# Binding a strand edge and a sheet face on a DUF1830 protein

An exposed β-strand offers backbone hydrogen bonds, but water already satisfies them, so a binder must replace that water with well-aligned partners while fitting the side chains nearby. The DUF1830 domain-containing protein from an unclassified Synechococcus posed this problem at a site made of a C-terminal strand, polar loops and a sheet face of mixed hydrophobic and acidic character. All structures and binding outcomes here were computed, with no affinity measurements behind them.

The target sequence, possibly one domain of the protein: MIECLYSNNSDKMVILKCIGERHFYREKVVMAHELFWFEAPSNSRLEIWKMSSQGQMLEVRADVSDYALNAETTSVKVA

The starting minibinder, 88 residues long: GDLRVSVRLRGVLVTVDIPRRKIDPLEPQTGGNQYQQFAVLNDRDERLLRLYFVRVARDTLALLVKTPAGERYSVDFPADANEVFLDQ

This is the structural model for those sequences.
């Protein structure tokens, strides 16, 4: 399981779908300008769907690792 | 400069100064990994909190906080602020 972050930087809601091994499935409505902070298997697929006049439209298909929180950590001491 | 970050959880306050040079260059996330991560340590190098910063708009940052127990909190704040306070 890896930590992932999705930010909906648009003015419209989207539907996030995360599909992984061993029946892992996550579906989340992410409102406009909302962050969604989640865990997923590292080899999972991610889909971002938006609503249009013609129904749900797939906008993004990606690997979940493209949204992983795995950058180098800086340490800071309490004040 | 620094950003003064205060996190109060169930009455327990943690305050840390975050160097702005690490967070000011952030760009709005467009498809991946545009964030900064910090481990907040006490005097004994024990991790108290994990912080993430993300730019959600030109004028707005988000602070995300994770506790050692896995609790997650967030707050949006003005990108030019000198302090941010998260109180849960």
């Amino acid at each position: 399981m890896i930590e992932c972050l999705y930010s909906n930087n648009s003015d419209k809601m989207v539907i996030l779908k995360c599909i992984g091994e061993r029946h892992f499935y996550r579906e989340k409505v992410v409102m406009a300008h909302e962050l969604f902070w989640f865990e997923a298997p590292s080899n999972s697929r991610l889909e971002i769907w938006k609503m249009s006049s013609q129904g749900q439209m797939l906008e993004v298909r990606a690997d979940v690792s493209d949204y992983a929180l795995n950058a180098e950590t800086t340490s800071v001491k309490v004040a | 400069g620094d950003l003064r970050v205060s996190v109060r959880l169930r009455g327990v306050l943690v305050t840390v100064d975050i160097p702005r040079r690490k967070i000011d260059p952030l760009e709005p996330q467009t498809g991946g990994n545009q964030y900064q991560q910090f481990a907040v340590l006490n005097d004994r190098d024990e991790r108290l909190l994990r912080l993430y910063f993300v730019r959600v708009a030109r004028d707005t940052l988000a602070l995300l906080v994770k506790t050692p127990a896995g609790e997650r909190y967030s707050v949006d704040f003005p990108a030019d602020a000198n302090e941010v306070f998260l109180d849960q």

In the starting model, the binder's third strand paired with target T74, V76 and V78 through the backbones of Q37, A39 and L41. The preceding binder loop reached target N9 and A68 to A71, while strands 4 to 6 covered target L5, L35 and W37. Below, target residues are always marked as such, and all others belong to the binder.

## The loops flanking the pairing strand

The first mutant combined V16A in strand 2 with N33P in the loop before strand 3, and was predicted to be helpful relative to the start. V16 had rested against target V76, which alanine only grazed. N33 had hydrogen-bonded to the backbone of target A68, whereas proline lay against target L5 and S7. Nearby, T30 and G31 gained hydrogen bonds to the backbone of target N9 and S7, respectively. Proline may have shaped the loop for these bonds, although neither change was tested alone. This mutant became the current lead.

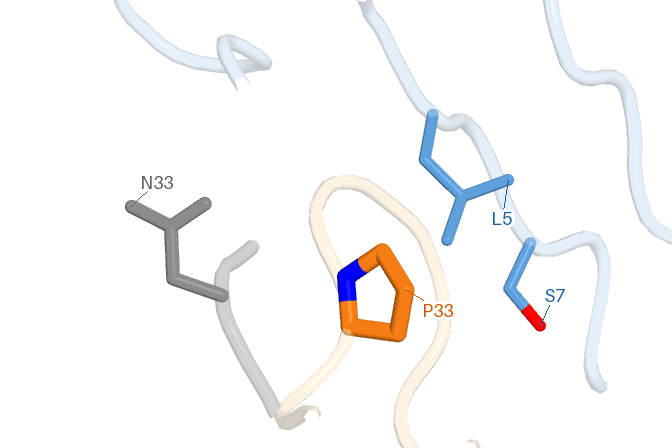
N33P beside target L5 and S7, with the old binder laid onto the new pose, the old side chain in gray, the new one in orange and target residues in blue. Only one of the repeated predictions is pictured each time, with dashes for its possible hydrogen bonds; the text goes by what most predictions agree on, which may be fewer bonds.

Adding G32P in the same loop and S74Q in strand 6 was predicted to be very helpful. Glycine had only skimmed target L5 and Y67, but proline settled against target Y67. Q74 brushed target L35, where serine had made no lasting contact. P28 also met target N9, and L64 reached target L35. A proline ring suits an aromatic neighbour and restricts a flexible backbone, which offered a plausible explanation, though the credit belonged to the pair. Both changes were carried forward.

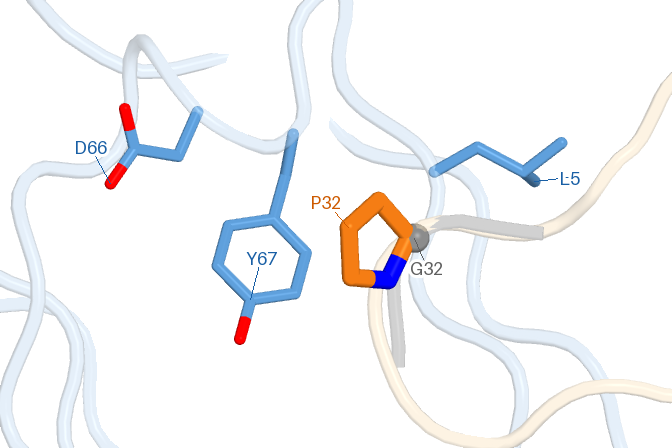
G32P with target L5, D66 and Y67.

D43E, in the loop after strand 3, was predicted to be harmless but no improvement. Both acids made only glancing contact with target K77, so the extra methylene apparently found nothing new to do. The current lead was kept.

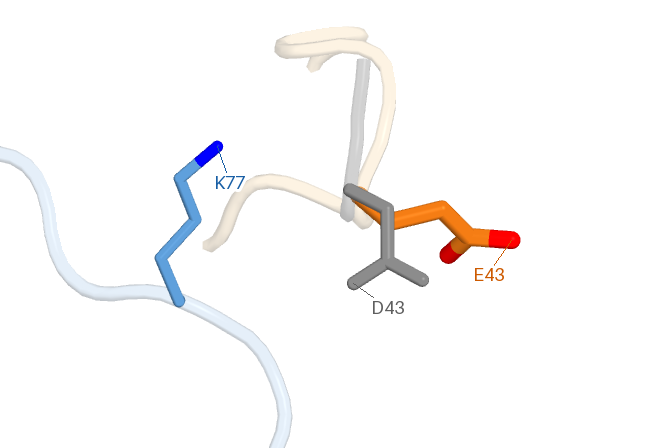
D43E near target K77.

## Along the target loop leading into the terminal strand

A mutant carrying T15D in strand 2 and Y35S in the loop before strand 3 was predicted to be very harmful. D15 kept the backbone hydrogen bond with target A79 but lost threonine's packing there. Y35 had covered target L69 and hydrogen-bonded to target N70, and the much shorter serine scarcely reached either. Contacts from P28, Q29 and T30 to target S7 and N9 also disappeared. Lost packing at either changed position could have contributed, and neither change was retained.

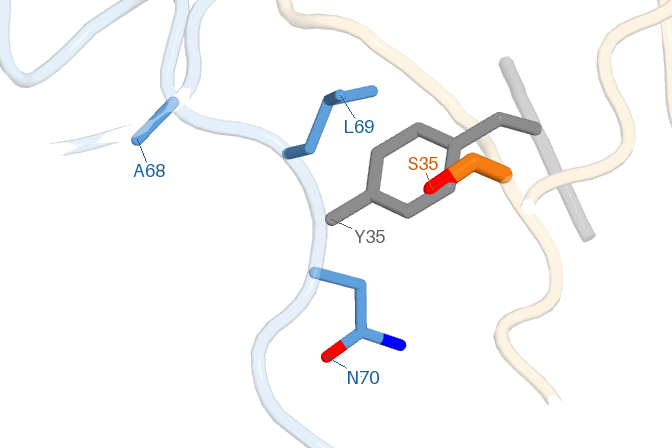
Y35S with target A68, L69 and N70.

Q37H in strand 3, together with K66A in strand 5, was predicted to be harmful. Histidine still hydrogen-bonded to the backbone of target E72 and added target T73, but the backbone pairing with target T74 was gone. Alanine stayed against target W37 while giving up lysine's salt bridge to target E3. R50 picked up a bridge to that glutamate, seemingly too little compensation, and the current lead stood.

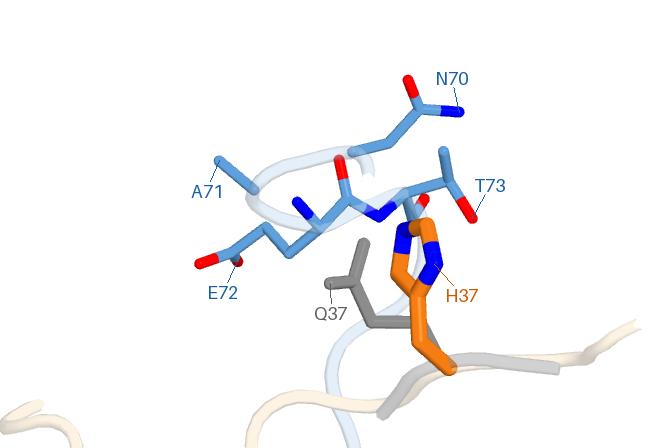
Q37H alongside target N70, A71, E72 and T73.

The pairing of Y35R with R50K in strand 4 was also predicted to be harmful. R35 maintained contact with target L69, but exchanged tyrosine's hydrogen bonds with target N70 for bonding to the backbone of target A68. Q37 shifted its backbone partners from target N70 and E72 to target A71. K50 touched target T73, where R50 had lacked a steady partner. Both replacements of Y35 had thus given up bonds to target N70, suggesting that tyrosine fitted this loop better, although each came with another change. The mutant was set aside.

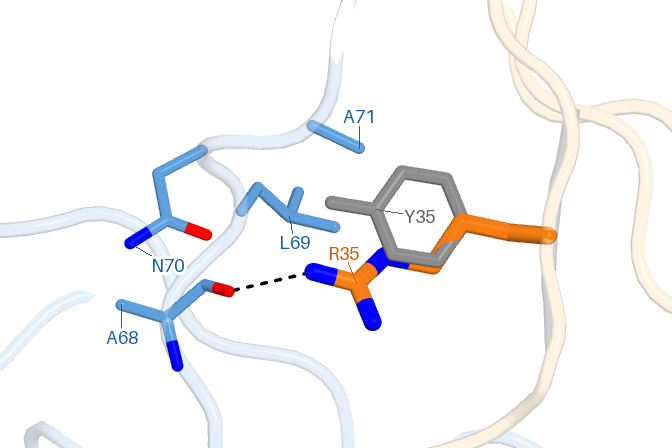
Y35R beside target A68, L69, N70 and A71.

## The sheet face around target L35 and W37

Combining P28L in the loop with L64W in strand 5 was predicted to be strongly harmful. L28 touched target N9 as proline had. L64 had spanned target L5, L35 and W37, but tryptophan contacted only the last of these, and the hydrogen bonds of Y35 and Q37 rearranged. The rigid indole may have fitted this patch less well than a branched leucine, since a larger hydrophobic group need not cover more of a target. The current lead was unchanged.

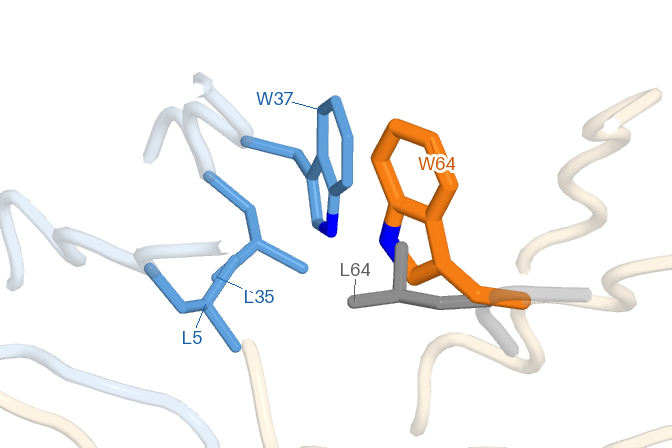
L64W facing target L5, L35 and W37.

A62R and V65G, both in strand 5, were together predicted to be very harmful. Alanine had barely reached target L35, while arginine lay against target H33 and L35 and bonded to the backbone of target H33. Glycine lost valine's faint contact with target W37. Farther away, P28, Q29 and T30 let go of target S7 and N9. Glycine is a poor strand former and might have loosened the sheet, or arginine might have displaced the binder. Neither was kept.

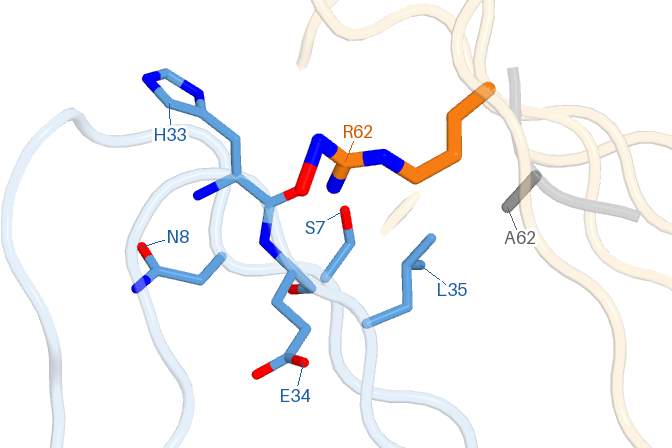
A62R with target S7, N8, H33, E34 and L35.

On its own, Y52T in strand 4 was predicted to be helpful. Tyrosine had lain against target W37 and L69, whereas threonine only grazed target L69. V56 lost its packing with target L35, but Q37 now reached target L69, and R50 formed a salt bridge with target E3 and leaned on target T73. The smaller, strand-favouring side chain probably made room for its neighbours, so a change could pay off while shedding its own contacts. This mutant became the current lead.

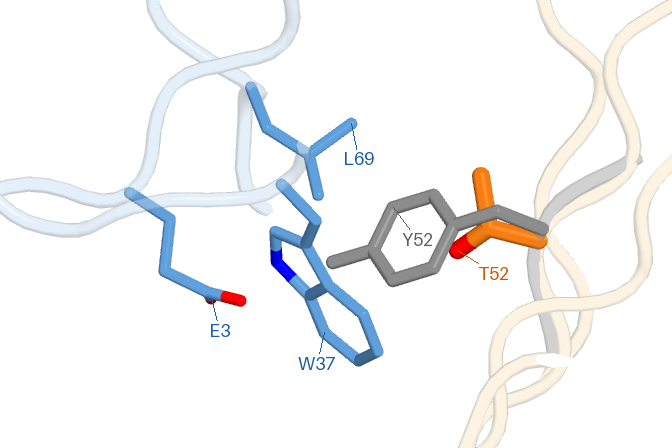
Y52T among target E3, W37 and L69.

## The binder loop and the paired strands

G31R in the loop, with V54Y in strand 4, was predicted to be very harmful. Glycine had paired its backbone with target S7. Arginine instead formed a salt bridge with target D66 and engaged target Y67, while Y54 extended valine's contact with target L35 to target L5 and S7. Meanwhile P28, Q29 and T30 lost their hold on target S7 and N9. The new side-chain contacts apparently could not replace the loop's backbone bonds, and the mutant was dropped.

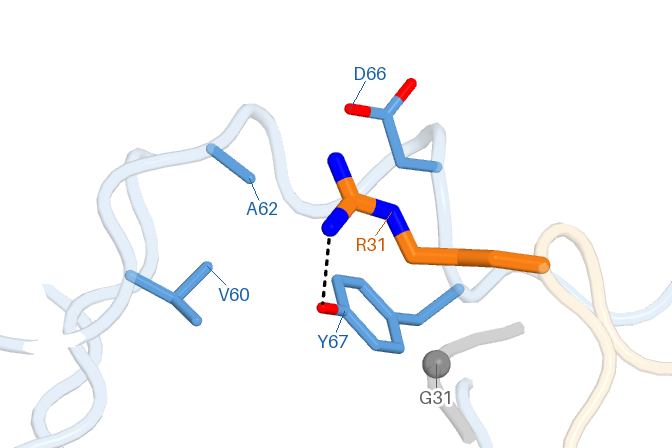
G31R with target V60, A62, D66 and Y67, the old binder laid onto the new pose.

Placing tyrosines in the loop and strand 3, as T30Y and V40Y, was likewise predicted to be very harmful. Y30 spread over target Y6 and N8 to S10 and hydrogen-bonded to target Y6, but threonine's bond to the backbone of target N9 was lost. Y40 touched target V76 and V78 as valine had, yet T15 and I18 lost their packing against target A79 and V76, respectively. Either ring may have crowded a close fit. The current lead stayed in place.

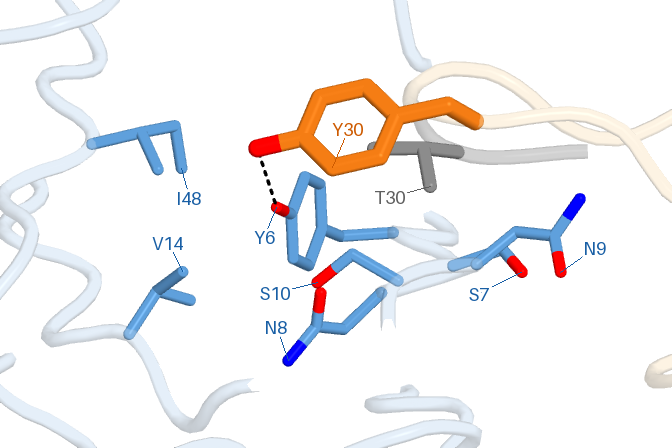
T30Y with target Y6 through S10, V14 and I48.

The single change F38Y in strand 3 was predicted to be harmless, leaving the design about level with the current lead. Either ring rested on target T74 and V76, so the hydroxyl seemed tolerated. Q74 lost a hydrogen bond that it made to the backbone of target L35 in the current lead, without evident cost. Phenylalanine was retained.

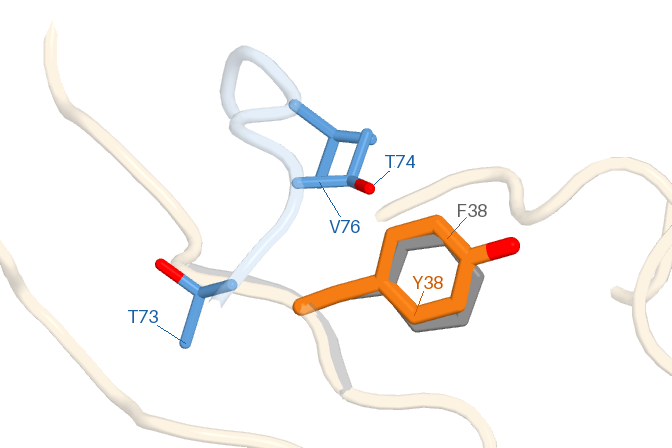
F38Y beside target T73, T74 and V76.

Replacing adjacent loop prolines through P32A and P33A was predicted to be harmful. A32 still met target Y67 and A33 still met target L5, but the contact from position 33 to target S7 vanished, as did the bond from Q74 to target L35. Like the mutants that introduced these prolines, this result suggested that their rings supplied useful shape and stiffness, without separating their contributions. Both prolines stayed.

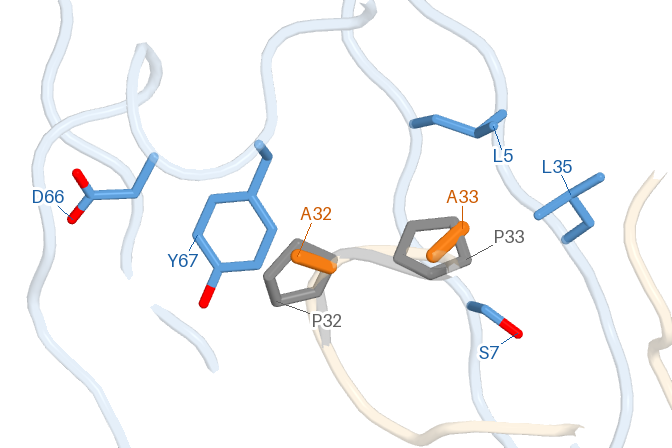
P33A and P32A with target L5, S7, L35, D66 and Y67.

In strand 3, A39T plus V40W was predicted to be harmful. Threonine preserved alanine's backbone pairing with target T74 and V76 and added hydrogen bonding to target T73. Tryptophan kept valine's contacts with target V76 and V78. However, T15 came away from target A79, and I18 from target V76. Both mutants with an aromatic residue at position 40 had lost these strand 2 packing contacts, hinting that bulk there was disruptive. The changes were not adopted.

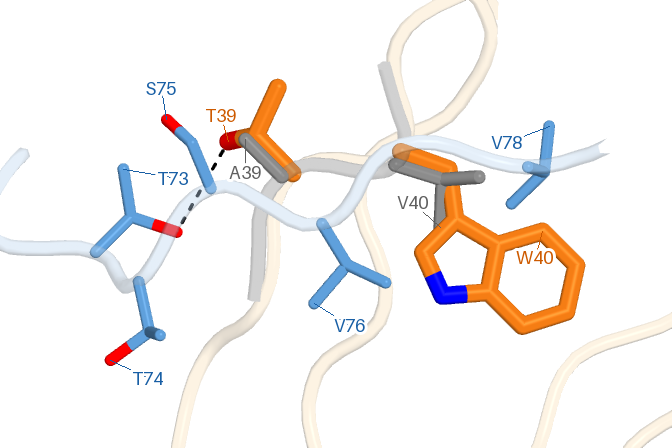
A39T and V40W along target T73, T74, S75, V76 and V78.

F38N alone was predicted to be severely harmful. Phenylalanine had covered target T74 and V76, but the mutant could not be placed reliably on the target, so its contacts could not explain the result. Since tyrosine had been tolerated, the likeliest inference was that a small polar amide could not supply the ring's nonpolar surface. The current lead kept F38.

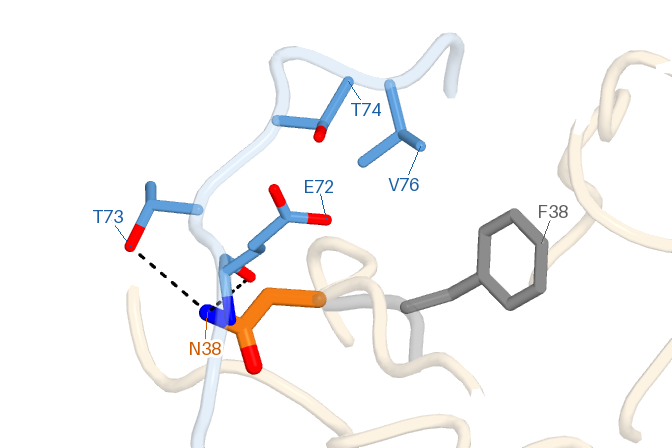
F38N with target E72, T73, T74 and V76.

P28Y in the loop, made alongside Y73M in strand 6, was predicted to be harmful. Position 28 still contacted target N9, and position 73 still only brushed target W37. Elsewhere, Q37 lost its packing with target L69, as did A39 and R50 with target T73. The contacts at the changed positions offered no clear explanation, and the mutant was not carried forward.

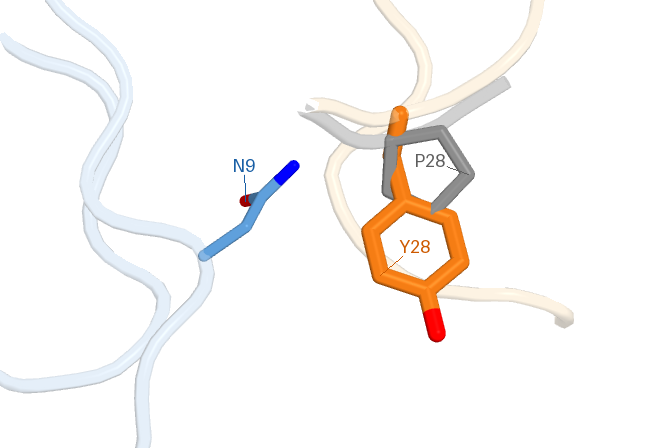
P28Y next to target N9.

## The whole interface

The best design of the series carried V16A, G32P, N33P, Y52T and S74Q. It was predicted to bind far better than the start, and its interface was modelled with confidence.

Its sequence: GDLRVSVRLRGVLVTADIPRRKIDPLEPQTGPPQYQQFAVLNDRDERLLRLTFVRVARDTLALLVKTPAGERYQVDFPADANEVFLDQ

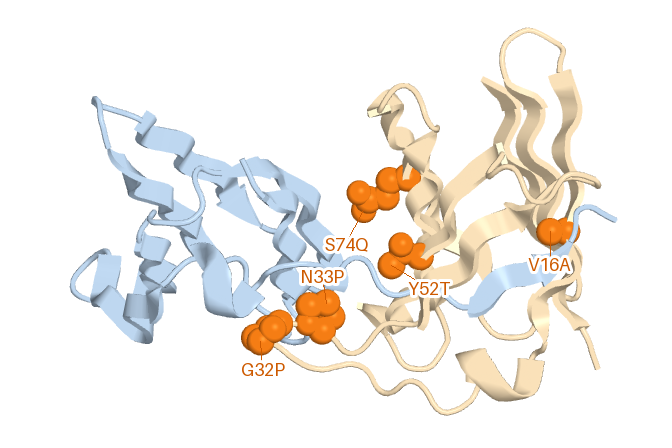
The whole final complex, with the target in pale blue, the binder in pale orange and side chains that differ from the start as orange spheres.

The predictions favoured a binder whose backbone at positions 37, 39 and 41 paired with target T74 to V78, supported by an aromatic ring at 38 and probably a compact side chain at 40. They also favoured a loop with prolines at 32 and 33 against target Y67, L5 and S7, and with Q29, T30 and G31 bonded to target S7 and N9. On evidence from paired changes, tyrosine at 35 and glutamine at 37 suited the target loop around L69, leucine at 64 suited the hydrophobic sheet face, and lysine at 66 complemented target E3. At position 52, the smaller threonine was preferred to tyrosine.

The predictions disfavoured a small polar residue at 38, along with mutants that put bulky side chains at 30, 31, 40, 62 or 64, or glycine within strand 5. New side-chain contacts repeatedly failed to improve predicted binding when they came with the loss of the loop's backbone hydrogen bonds.